A histidine on one of the target's helices stood out in this binding site, with an aliphatic patch on one side and acidic residues farther along. The target was a RelE/ParE family toxin from a type II toxin-antitoxin system of Cytophagales, possibly a single domain of it, and the binder was a nanobody. All structures and binding outcomes here were predicted by computer, not measured.

Target sequence: MYQVKLSNRASKTLEKLADGIYERLVDAIHALADNPRPSDCKKLKGQQGYRIRVGEYRVIYDIEDDQLLVFVIDVGHRREIYR

Starting nanobody: QVQLVESGGGSVQAGGSLRLSCAASGNTSGNYIMGWFRQAPGKEREGVAALNTGDGSTYYADSVKGRFTVSLDNAKNTVYLQMNSLKPEDTALYYCAALPARTKRAYPLEAFYNYWGQGTQVTVSA

The predicted pose of the binder on its target:
């Protein structure tokens, strides 16, 4: 099981969300501890990390396999985080 | 703001039992996920057990299933961790933590918990 850590930015974004999308995002982030590379994850092009989708939201994270660590870099709406 | 105070730690021989308490005070309106975490010397802190006070759902780490039980006393705003059949590897500093219950289950990941107690030591001798 991987350890999960959140950046301050990701944590603040989650706190502001409505409960429905908050629960879905927390569930998805929790699932990364068991499988950091789910079938819908995508390695980002031109920047470090991976992305999963939760509705209109994206979770940007990195994986440190040697440390068994998932670090959530950012959480945001696809229009604000998509590049 | 929620304040958490753990108690009930101590020393016990292997095979013994302890009951930890986590008393919550302050703004305790609404439901919370109450988590128990532990940190052994030289190890990362790990989730041990959790309880969602809203729907009663629980979580137990595989290493403690069948030995530890989490429960709630609503009248006292207190969550208990009953630890039976203790082993030397259960020796750790035990923390109580809380997270507003915005979800329908208990989570073991400390990254989501907002409020933390100071910890209570449990020592299990062989």
């Amino acid at each position: 099981m991987y350890q999960v850590k959140l950046s301050n930015r990701a944590s603040k974004t989650l706190e502001k969300l409505a409960d429905g999308i908050y629960e879905r995002l927390v569930d998805a982030i929790h699932a990364l501890a068991d499988n950091p590379r789910p079938s819908d994850c995508k390695k980002l092009k031109g920047q470090q990390g991976y992305r999963i989708r939760v509705g209109e939201y994206r979770v940007i994270y990195d994986i440190e396999d040697d440390q068994l660590l998932v670090f959530v870099i950012d959480v945001g709406h696809r229009r604000e985080i998509y590049r | 703001q929620v304040q958490l105070v753990e108690s009930g730690g101590g020393s016990v021989q292997a095979g013994g039992s302890l009951r930890l308490s986590c008393a919550a005070s302050g703004n305790t309106s609404g439901n919370y996920i109450m988590g128990w975490f532990r940190q052994a010397p030289g190890k990362e802190r790990e989730g041990v057990a959790a309880l969602n006070t809203g729907d009663g759902s629980t979580y137990y780490a595989d290493s403690v299933k069948g030995r530890f039980t989490v429960s709630l006393d609503n009248a006292k705003n207190t969550v208990y961790l009953q630890m039976n059949s203790l082993k030397p590897e259960d020796t750790a500093l035990y923390y109580c933590a809380a997270l507003p219950a915005r979800t329908k289950r208990a989570y073991p990941l400390e990254a989501f918990y907002n409020y933390w107690g100071q910890g209570t030591q449990v020592t299990v001798s062989a």

Residues were numbered sequentially along each chain, without an antibody numbering scheme. The nanobody's CDR3 loop initially stretched from the target's Asp19, past that histidine, His30, to a strand bearing Val4 and Leu6. Each mutant was made from, and compared with, the best design so far, called the parent. Mutations always refer to the nanobody.

## Mutant 1: Arg102Ile

In CDR3, Arg102 formed a salt bridge with the target's Asp19, hydrogen-bonded to the backbone of Glu15 and Leu17, and rested against Tyr22. Predicted affinity was lower with isoleucine, and the parent stayed. The mutant could not be placed reliably on the target, probably because a short hydrocarbon supplies neither charge nor hydrogen-bond donors.

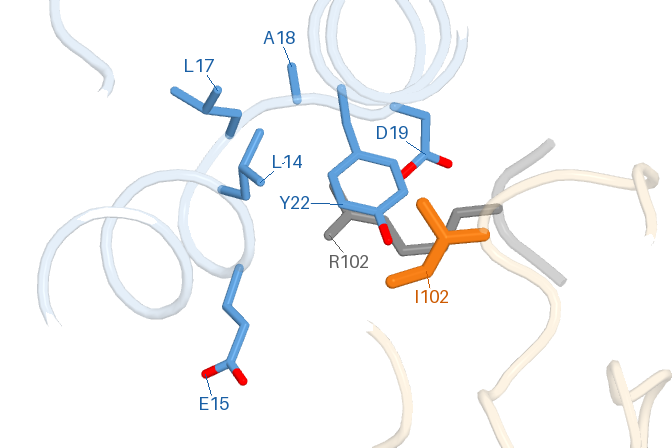
Arg102Ile near the target's Glu15, Leu17, Asp19 and Tyr22, with the old side chain gray, the new one orange and target residues blue. Throughout, dashed lines are the polar contacts of just the one model drawn; the description keeps to bonds found in a majority of the models.

## Mutant 2: Asp55Thr

Asp55, in CDR2, had no persistent contact with the target. Threonine was predicted to boost binding greatly, and this mutant became the parent. The new residue made no lasting contact either, so the contacts did not explain the gain. Removing a negative charge may have acted indirectly.

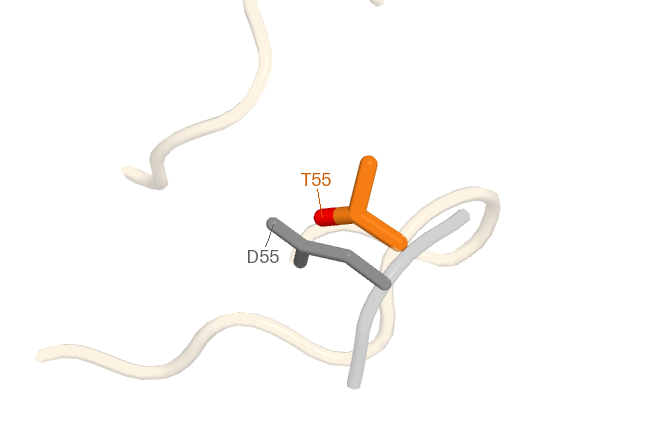
Asp55Thr, with no target residue near enough to draw.

## Mutant 3: Ala111Val

Ala111, in CDR3, lay against Leu6 on the target's strand. Valine was predicted to be neutral and was not carried forward. It reached Val4 and Lys5 as well as Leu6, but the neighboring binder residue Phe112 lost touch with the target's Ile29. The gain and loss may have canceled.

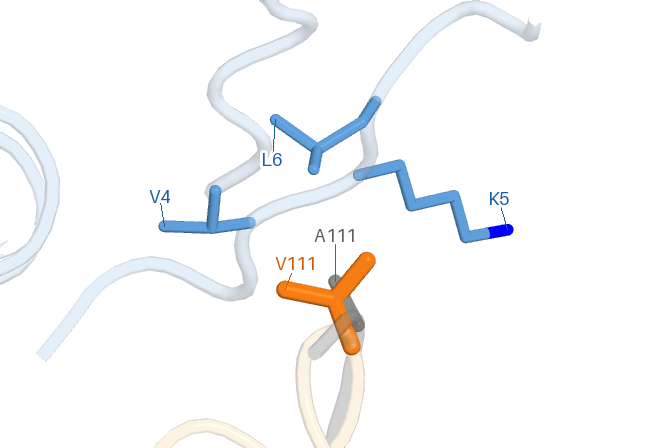
Ala111Val beside the target's Val4, Lys5 and Leu6.

## Mutant 4: Pro108Ile

Pro108 sat in CDR3 against the target's His30. The isoleucine mutant was predicted to bind more tightly and became the parent, now carrying Asp55Thr+Pro108Ile. Ile108 touched the target's Met1 and hydrogen-bonded to His30 through its backbone, while the binder's Tyr59, in CDR2, also met His30. Replacing the rigid proline ring plausibly let the loop adjust while adding a hydrophobic partner for methionine.

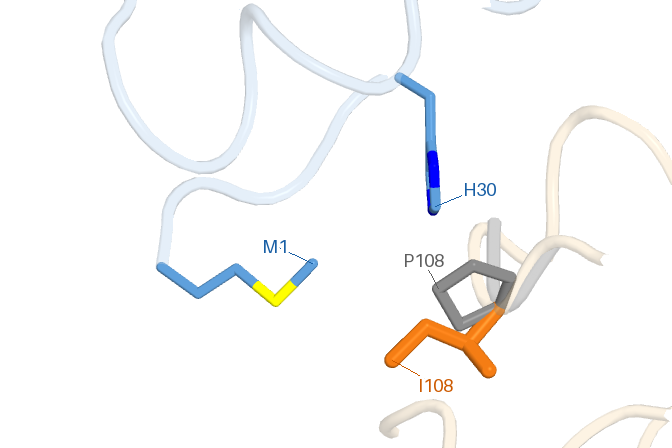
Pro108Ile with the target's Met1 and His30.

## Mutant 5: Leu109Thr

Leu109, in CDR3, spanned the target's strand and helix, contacting Val4, His30 and Ala33. Threonine was computed to be unfavorable and was dropped. It kept Val4 and hydrogen-bonded to His30, but no longer reached Ala33. The binder also lost the Ile108 backbone bond and a contact between its framework Glu44 and the target's Gln3. A new polar bond apparently could not replace leucine's hydrophobic bulk.

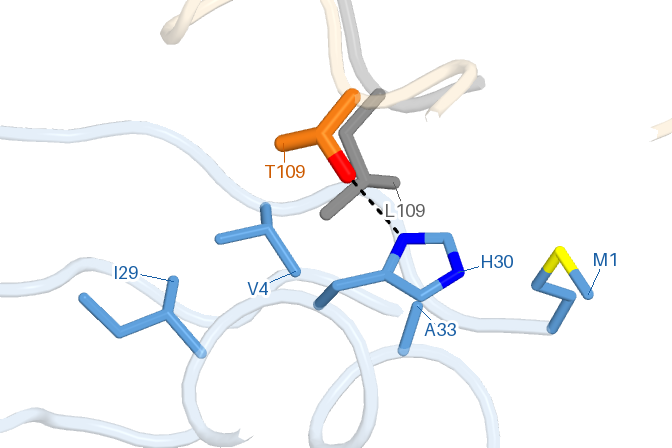
Leu109Thr among the target's Val4, His30 and Ala33.

## Mutant 6: Tyr107Gly

Tyr107, in CDR3, covered Val26 and His30 on the target's helix and hydrogen-bonded to Asp27. Glycine was predicted to diminish binding, so tyrosine stayed. Only a glancing contact with His30 remained, and the binder's Glu44 left Gln3. Removing the side chain took away both the ring and its hydroxyl, so either could have mattered.

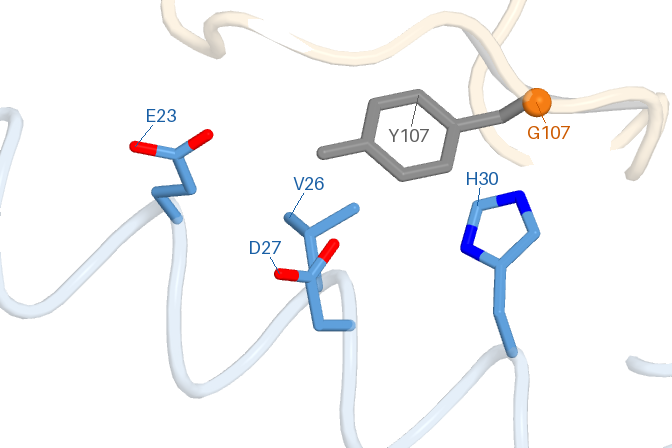
Tyr107Gly facing the target's Val26, Asp27 and His30.

## Mutant 7: Phe112Leu

The ring of Phe112, in CDR3, nestled among the target's Leu6, Val26, Ile29 and His30. With leucine, predicted affinity was lower, and the parent was retained. Leu112 held only Val26, while the binder's Glu44 traded Gln3 for a salt bridge with Lys5. Though still hydrophobic, leucine seemed too small to bridge strand and helix.

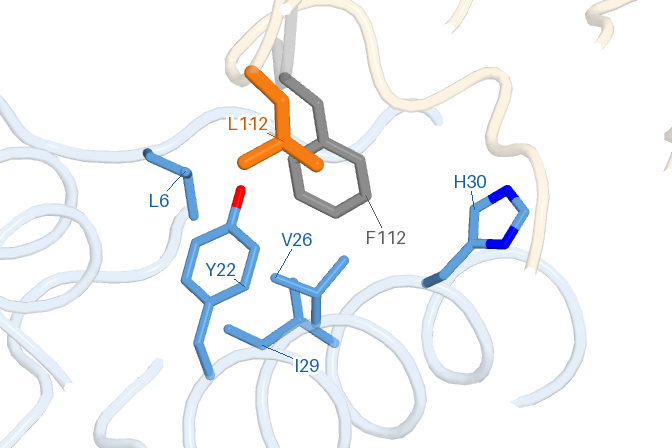
Phe112Leu amid the target's Leu6, Val26, Ile29 and His30.

## Mutant 8: Ile108Gln

In the parent, Ile108 touched the target's Met1 and made its backbone bond to His30. Glutamine was predicted to be deleterious and was discarded. It merely grazed both residues, and the binder's Tyr59 and Glu44 lost their contacts. This suggested that isoleucine's earlier advantage involved its hydrophobic side chain, beyond simply removing proline.

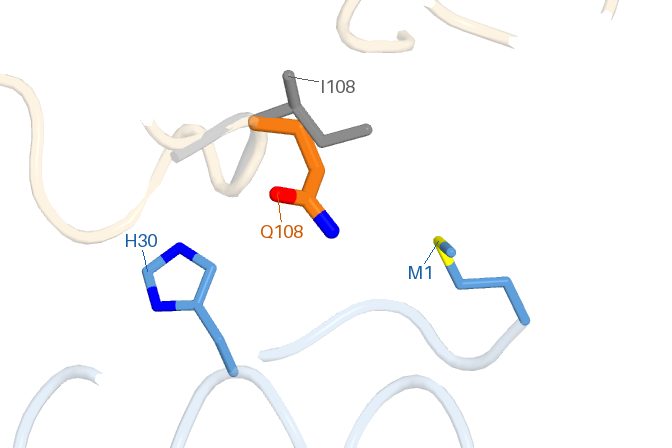
Ile108Gln next to the target's Met1 and His30.

## Mutant 9: Tyr107Thr

Here a shorter hydroxyl-bearing residue replaced the tyrosine that contacted the target's Val26, Asp27 and His30. The mutant was predicted to bind far more weakly and was set aside. Thr107 hydrogen-bonded to His30 but gave up Val26 and Asp27, and the Ile108 backbone bond disappeared. A hydroxyl so close to the main chain was probably no substitute for one at the tip of a ring.

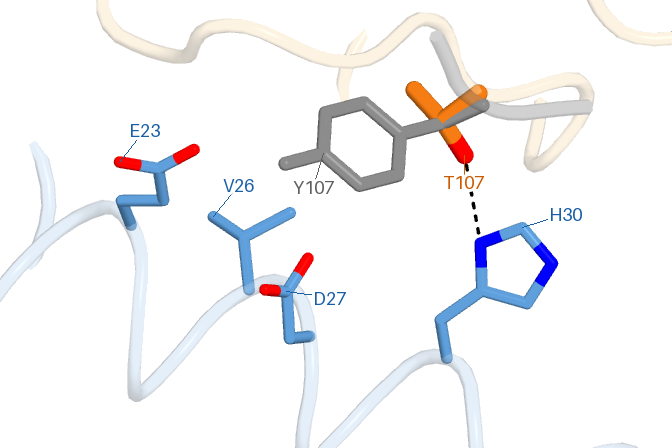
Tyr107Thr alongside the target's Val26, Asp27 and His30.

## Mutant 10: Ala106Tyr

Ala106, in CDR3, only brushed the target's His30. Tyrosine was computed to be strongly unfavorable, and alanine was kept. The ring found no stable partner, while the binder lost both the Tyr59 contact with His30 and the Lys104 backbone hydrogen bond to Glu23. The added bulk may have disturbed the loop's shape.

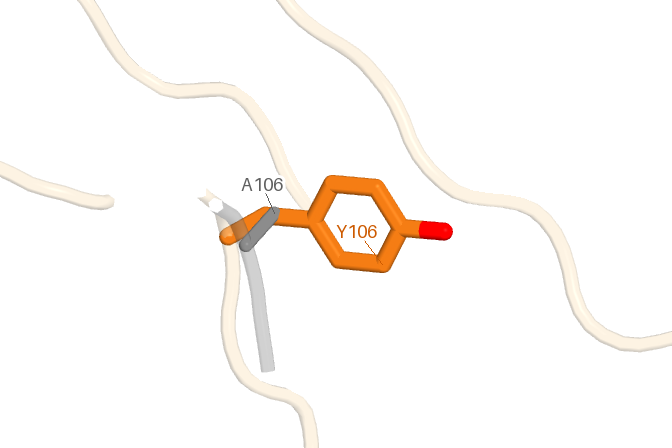
Ala106Tyr, with no target residue within drawing range.

## Mutant 11: Tyr107Arg

This mutation put a positive charge where tyrosine had met the target's Val26, His30 and acidic Asp27. Predicted affinity was much lower, leaving the parent in place. No dependable binding arrangement emerged. Although arginine could in principle pair with Asp27, its flexible, charged side chain probably suited the surface over Val26 and His30 poorly.

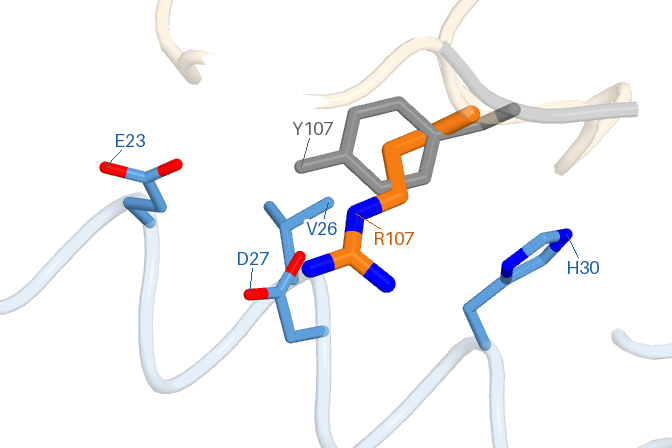
Tyr107Arg laid onto the parent's pose, near the target's Val26, Asp27 and His30.

## Mutant 12: Arg102Trp

In the current parent, Arg102 hydrogen-bonded to the target's backbone at Leu14, Glu15 and Leu17, paired with Asp19 and leaned on Tyr22. Tryptophan was predicted to diminish binding sharply and was not adopted. The complex's geometry became uncertain. An indole offers size and a donor, but presumably could not mimic the charged guanidinium group, which bonds in several directions.

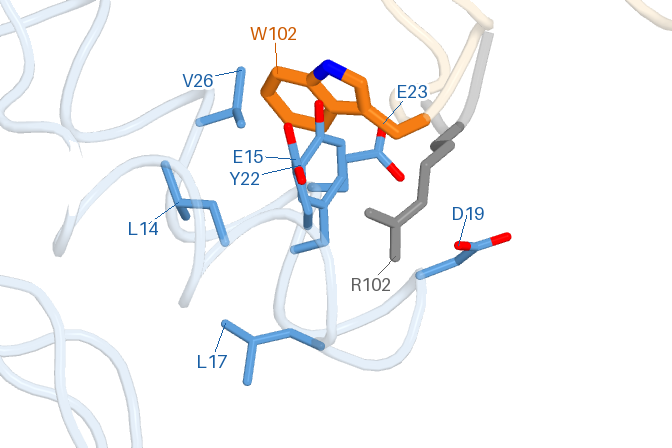
Arg102Trp overlaid on the parent's pose, by the target's Leu14, Glu15, Leu17, Asp19 and Tyr22.

## Mutant 13: Ala111Asp

Aspartate replaced the small alanine that touched the target's Leu6. The mutant was predicted to bind more weakly and went no further. Asp111 contacted Lys5 and hydrogen-bonded to the Leu6 backbone, but formed no salt bridge. Since valine had been tolerated, the likely cost was partly burying a charge in place of a nonpolar contact.

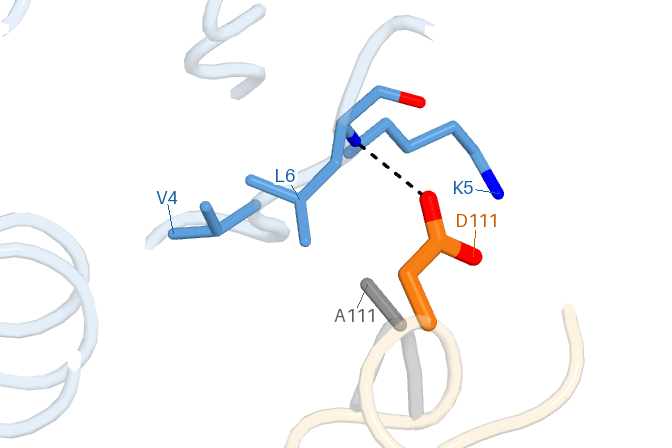
Ala111Asp against the target's Val4, Lys5 and Leu6.

## Mutant 14: Ala111Arg

The same alanine beside the target's Leu6 was next exchanged for a long, basic residue. This was predicted to be highly deleterious, and the parent stood. Arg111 hydrogen-bonded to Asn8 and the Leu6 backbone and touched Ser7 and Ser11, but the nanobody shifted on the target. Despite new contacts elsewhere, its Tyr107 lost the bond to Asp27 and its Phe112 left Ile29. Accommodating arginine apparently cost more than it gained.

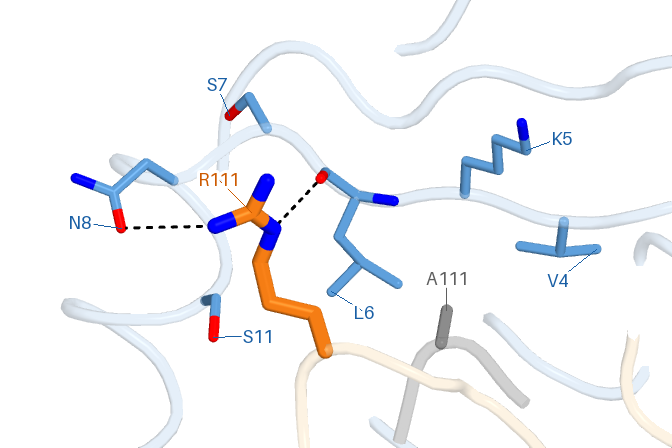
Ala111Arg along the target's Leu6, Ser7, Asn8 and Ser11.

## Mutant 15: Arg102Ile

The first mutation was repeated in the Asp55Thr+Pro108Ile parent, again replacing the arginine bonded to the target's Asp19 and nearby backbone. Predicted affinity was far lower, and arginine remained. Once more the mutant had no reliable placement, suggesting that the gains elsewhere had not made these polar bonds dispensable.

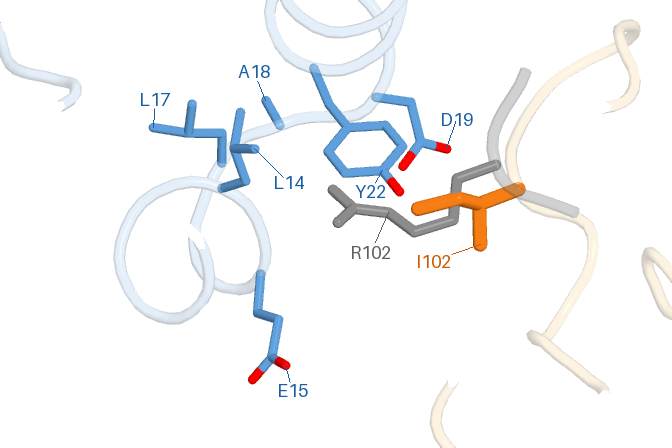
Arg102Ile near the target's Leu14, Glu15, Leu17, Asp19 and Tyr22.

## Mutant 16: Arg102Phe

Phenylalanine offered an aromatic ring where Arg102 had lain against the target's Tyr22 and bonded to Asp19 and the backbone. It was computed to be very unfavorable and was rejected. How this mutant sat on the target remained unresolved. As with isoleucine and tryptophan, hydrophobic surface seemed unable to stand in for arginine's charge and donors.

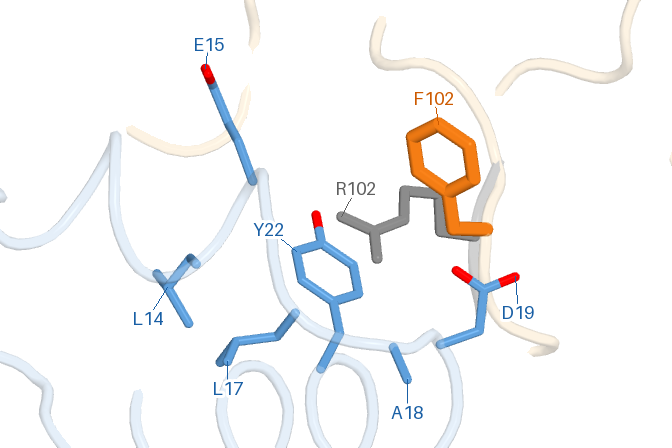
Arg102Phe superimposed on the parent's pose, with the target's Leu14, Glu15, Leu17, Asp19 and Tyr22.

## Mutant 17: Thr103Val

Thr103, in CDR3, rested on the target's Tyr22 and Glu23. Valine, similar in shape but lacking the hydroxyl, was predicted to diminish binding greatly and was not kept. Both contacts survived, though the binder's Ile108 lost its backbone bond to His30. The contacts hardly explained so large a drop; the hydroxyl may have helped shape the loop.

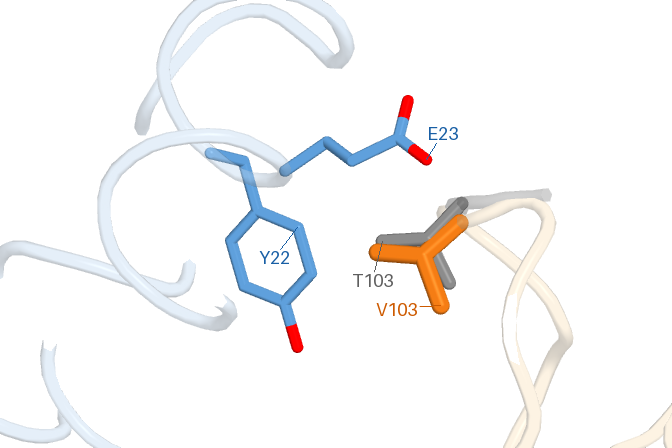
Thr103Val beside the target's Tyr22 and Glu23.

## Mutant 18: Leu109Ser

Serine took the place of the leucine lying among the target's Val4, His30 and Ala33. The mutant was predicted to bind much more weakly, so the parent was unchanged. Ser109 only skimmed those residues, and the binder's Glu44 left Gln3. The trend from leucine through threonine to serine suggested that this spot needed nonpolar volume.

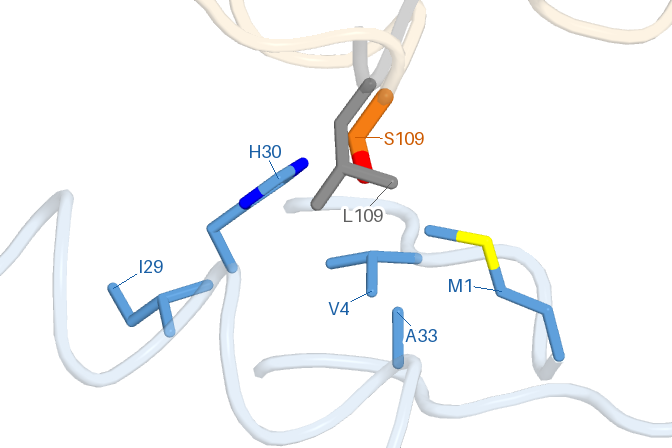
Leu109Ser opposite the target's Val4, His30 and Ala33.

## Mutant 19: Tyr107Met

Methionine replaced the tyrosine that covered the target's Val26 and His30 and bonded to Asp27. Predicted affinity was lower, and tyrosine was retained. Met107 kept only Val26, and a new contact between the binder's Phe112 and the target's Leu14 did not evidently compensate. Like the other replacements here, it probably fell short because it could not combine a flat ring with a distant hydroxyl.

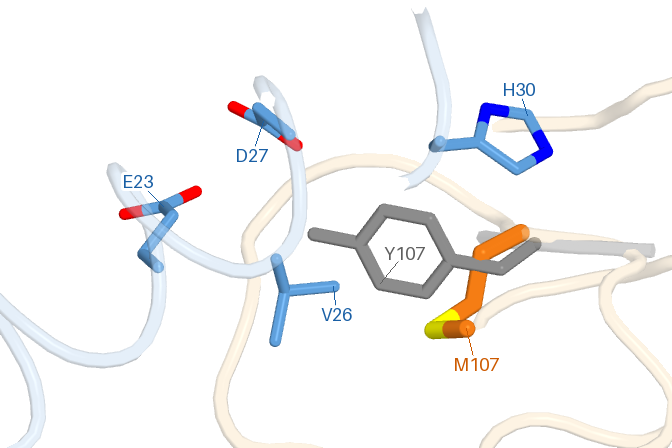
Tyr107Met over the target's Val26, Asp27 and His30.

## What the predictions favored

The best design was mutant 4, Asp55Thr+Pro108Ile. It had a confidently modelled interface and far higher predicted affinity than the starting nanobody.

Final nanobody: QVQLVESGGGSVQAGGSLRLSCAASGNTSGNYIMGWFRQAPGKEREGVAALNTGTGSTYYADSVKGRFTVSLDNAKNTVYLQMNSLKPEDTALYYCAALPARTKRAYILEAFYNYWGQGTQVTVSA

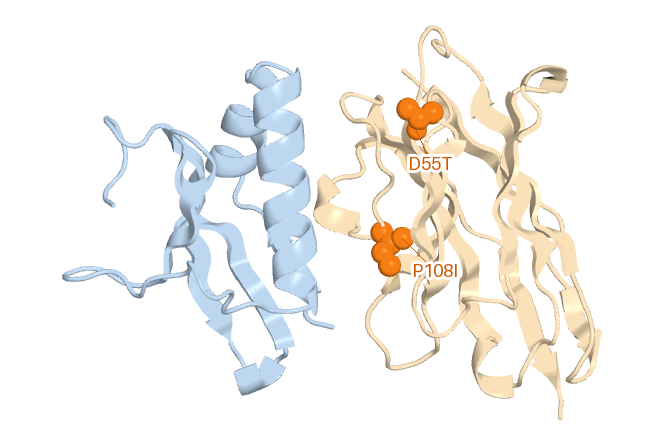
The final complex, with the target pale blue, the binder pale orange and the side chains changed from the start as orange spheres.

CDR3 carried most of the interface. The predictions favored arginine at binder position 102, to pair with the target's Asp19 and bond to the backbone of Leu14, Glu15 and Leu17. At 107 they favored tyrosine, covering Val26 and His30 while reaching Asp27. The target's nonpolar surface was best served by isoleucine at 108 against Met1, leucine at 109 between Val4 and Ala33, and phenylalanine at 112 among Leu6, Val26 and Ile29. Position 111 suited a small nonpolar residue, and 106 suited alanine over tyrosine. Threonine was preferred at 55 and 103, for reasons the contacts left unclear.

The predictions argued against hydrophobic replacements for Arg102, smaller side chains at 107, 109 or 112, polar ones at 108 or 109, and either charge at 111. New hydrogen bonds were generally not worth having when they displaced a close hydrophobic fit or moved the rest of the loop.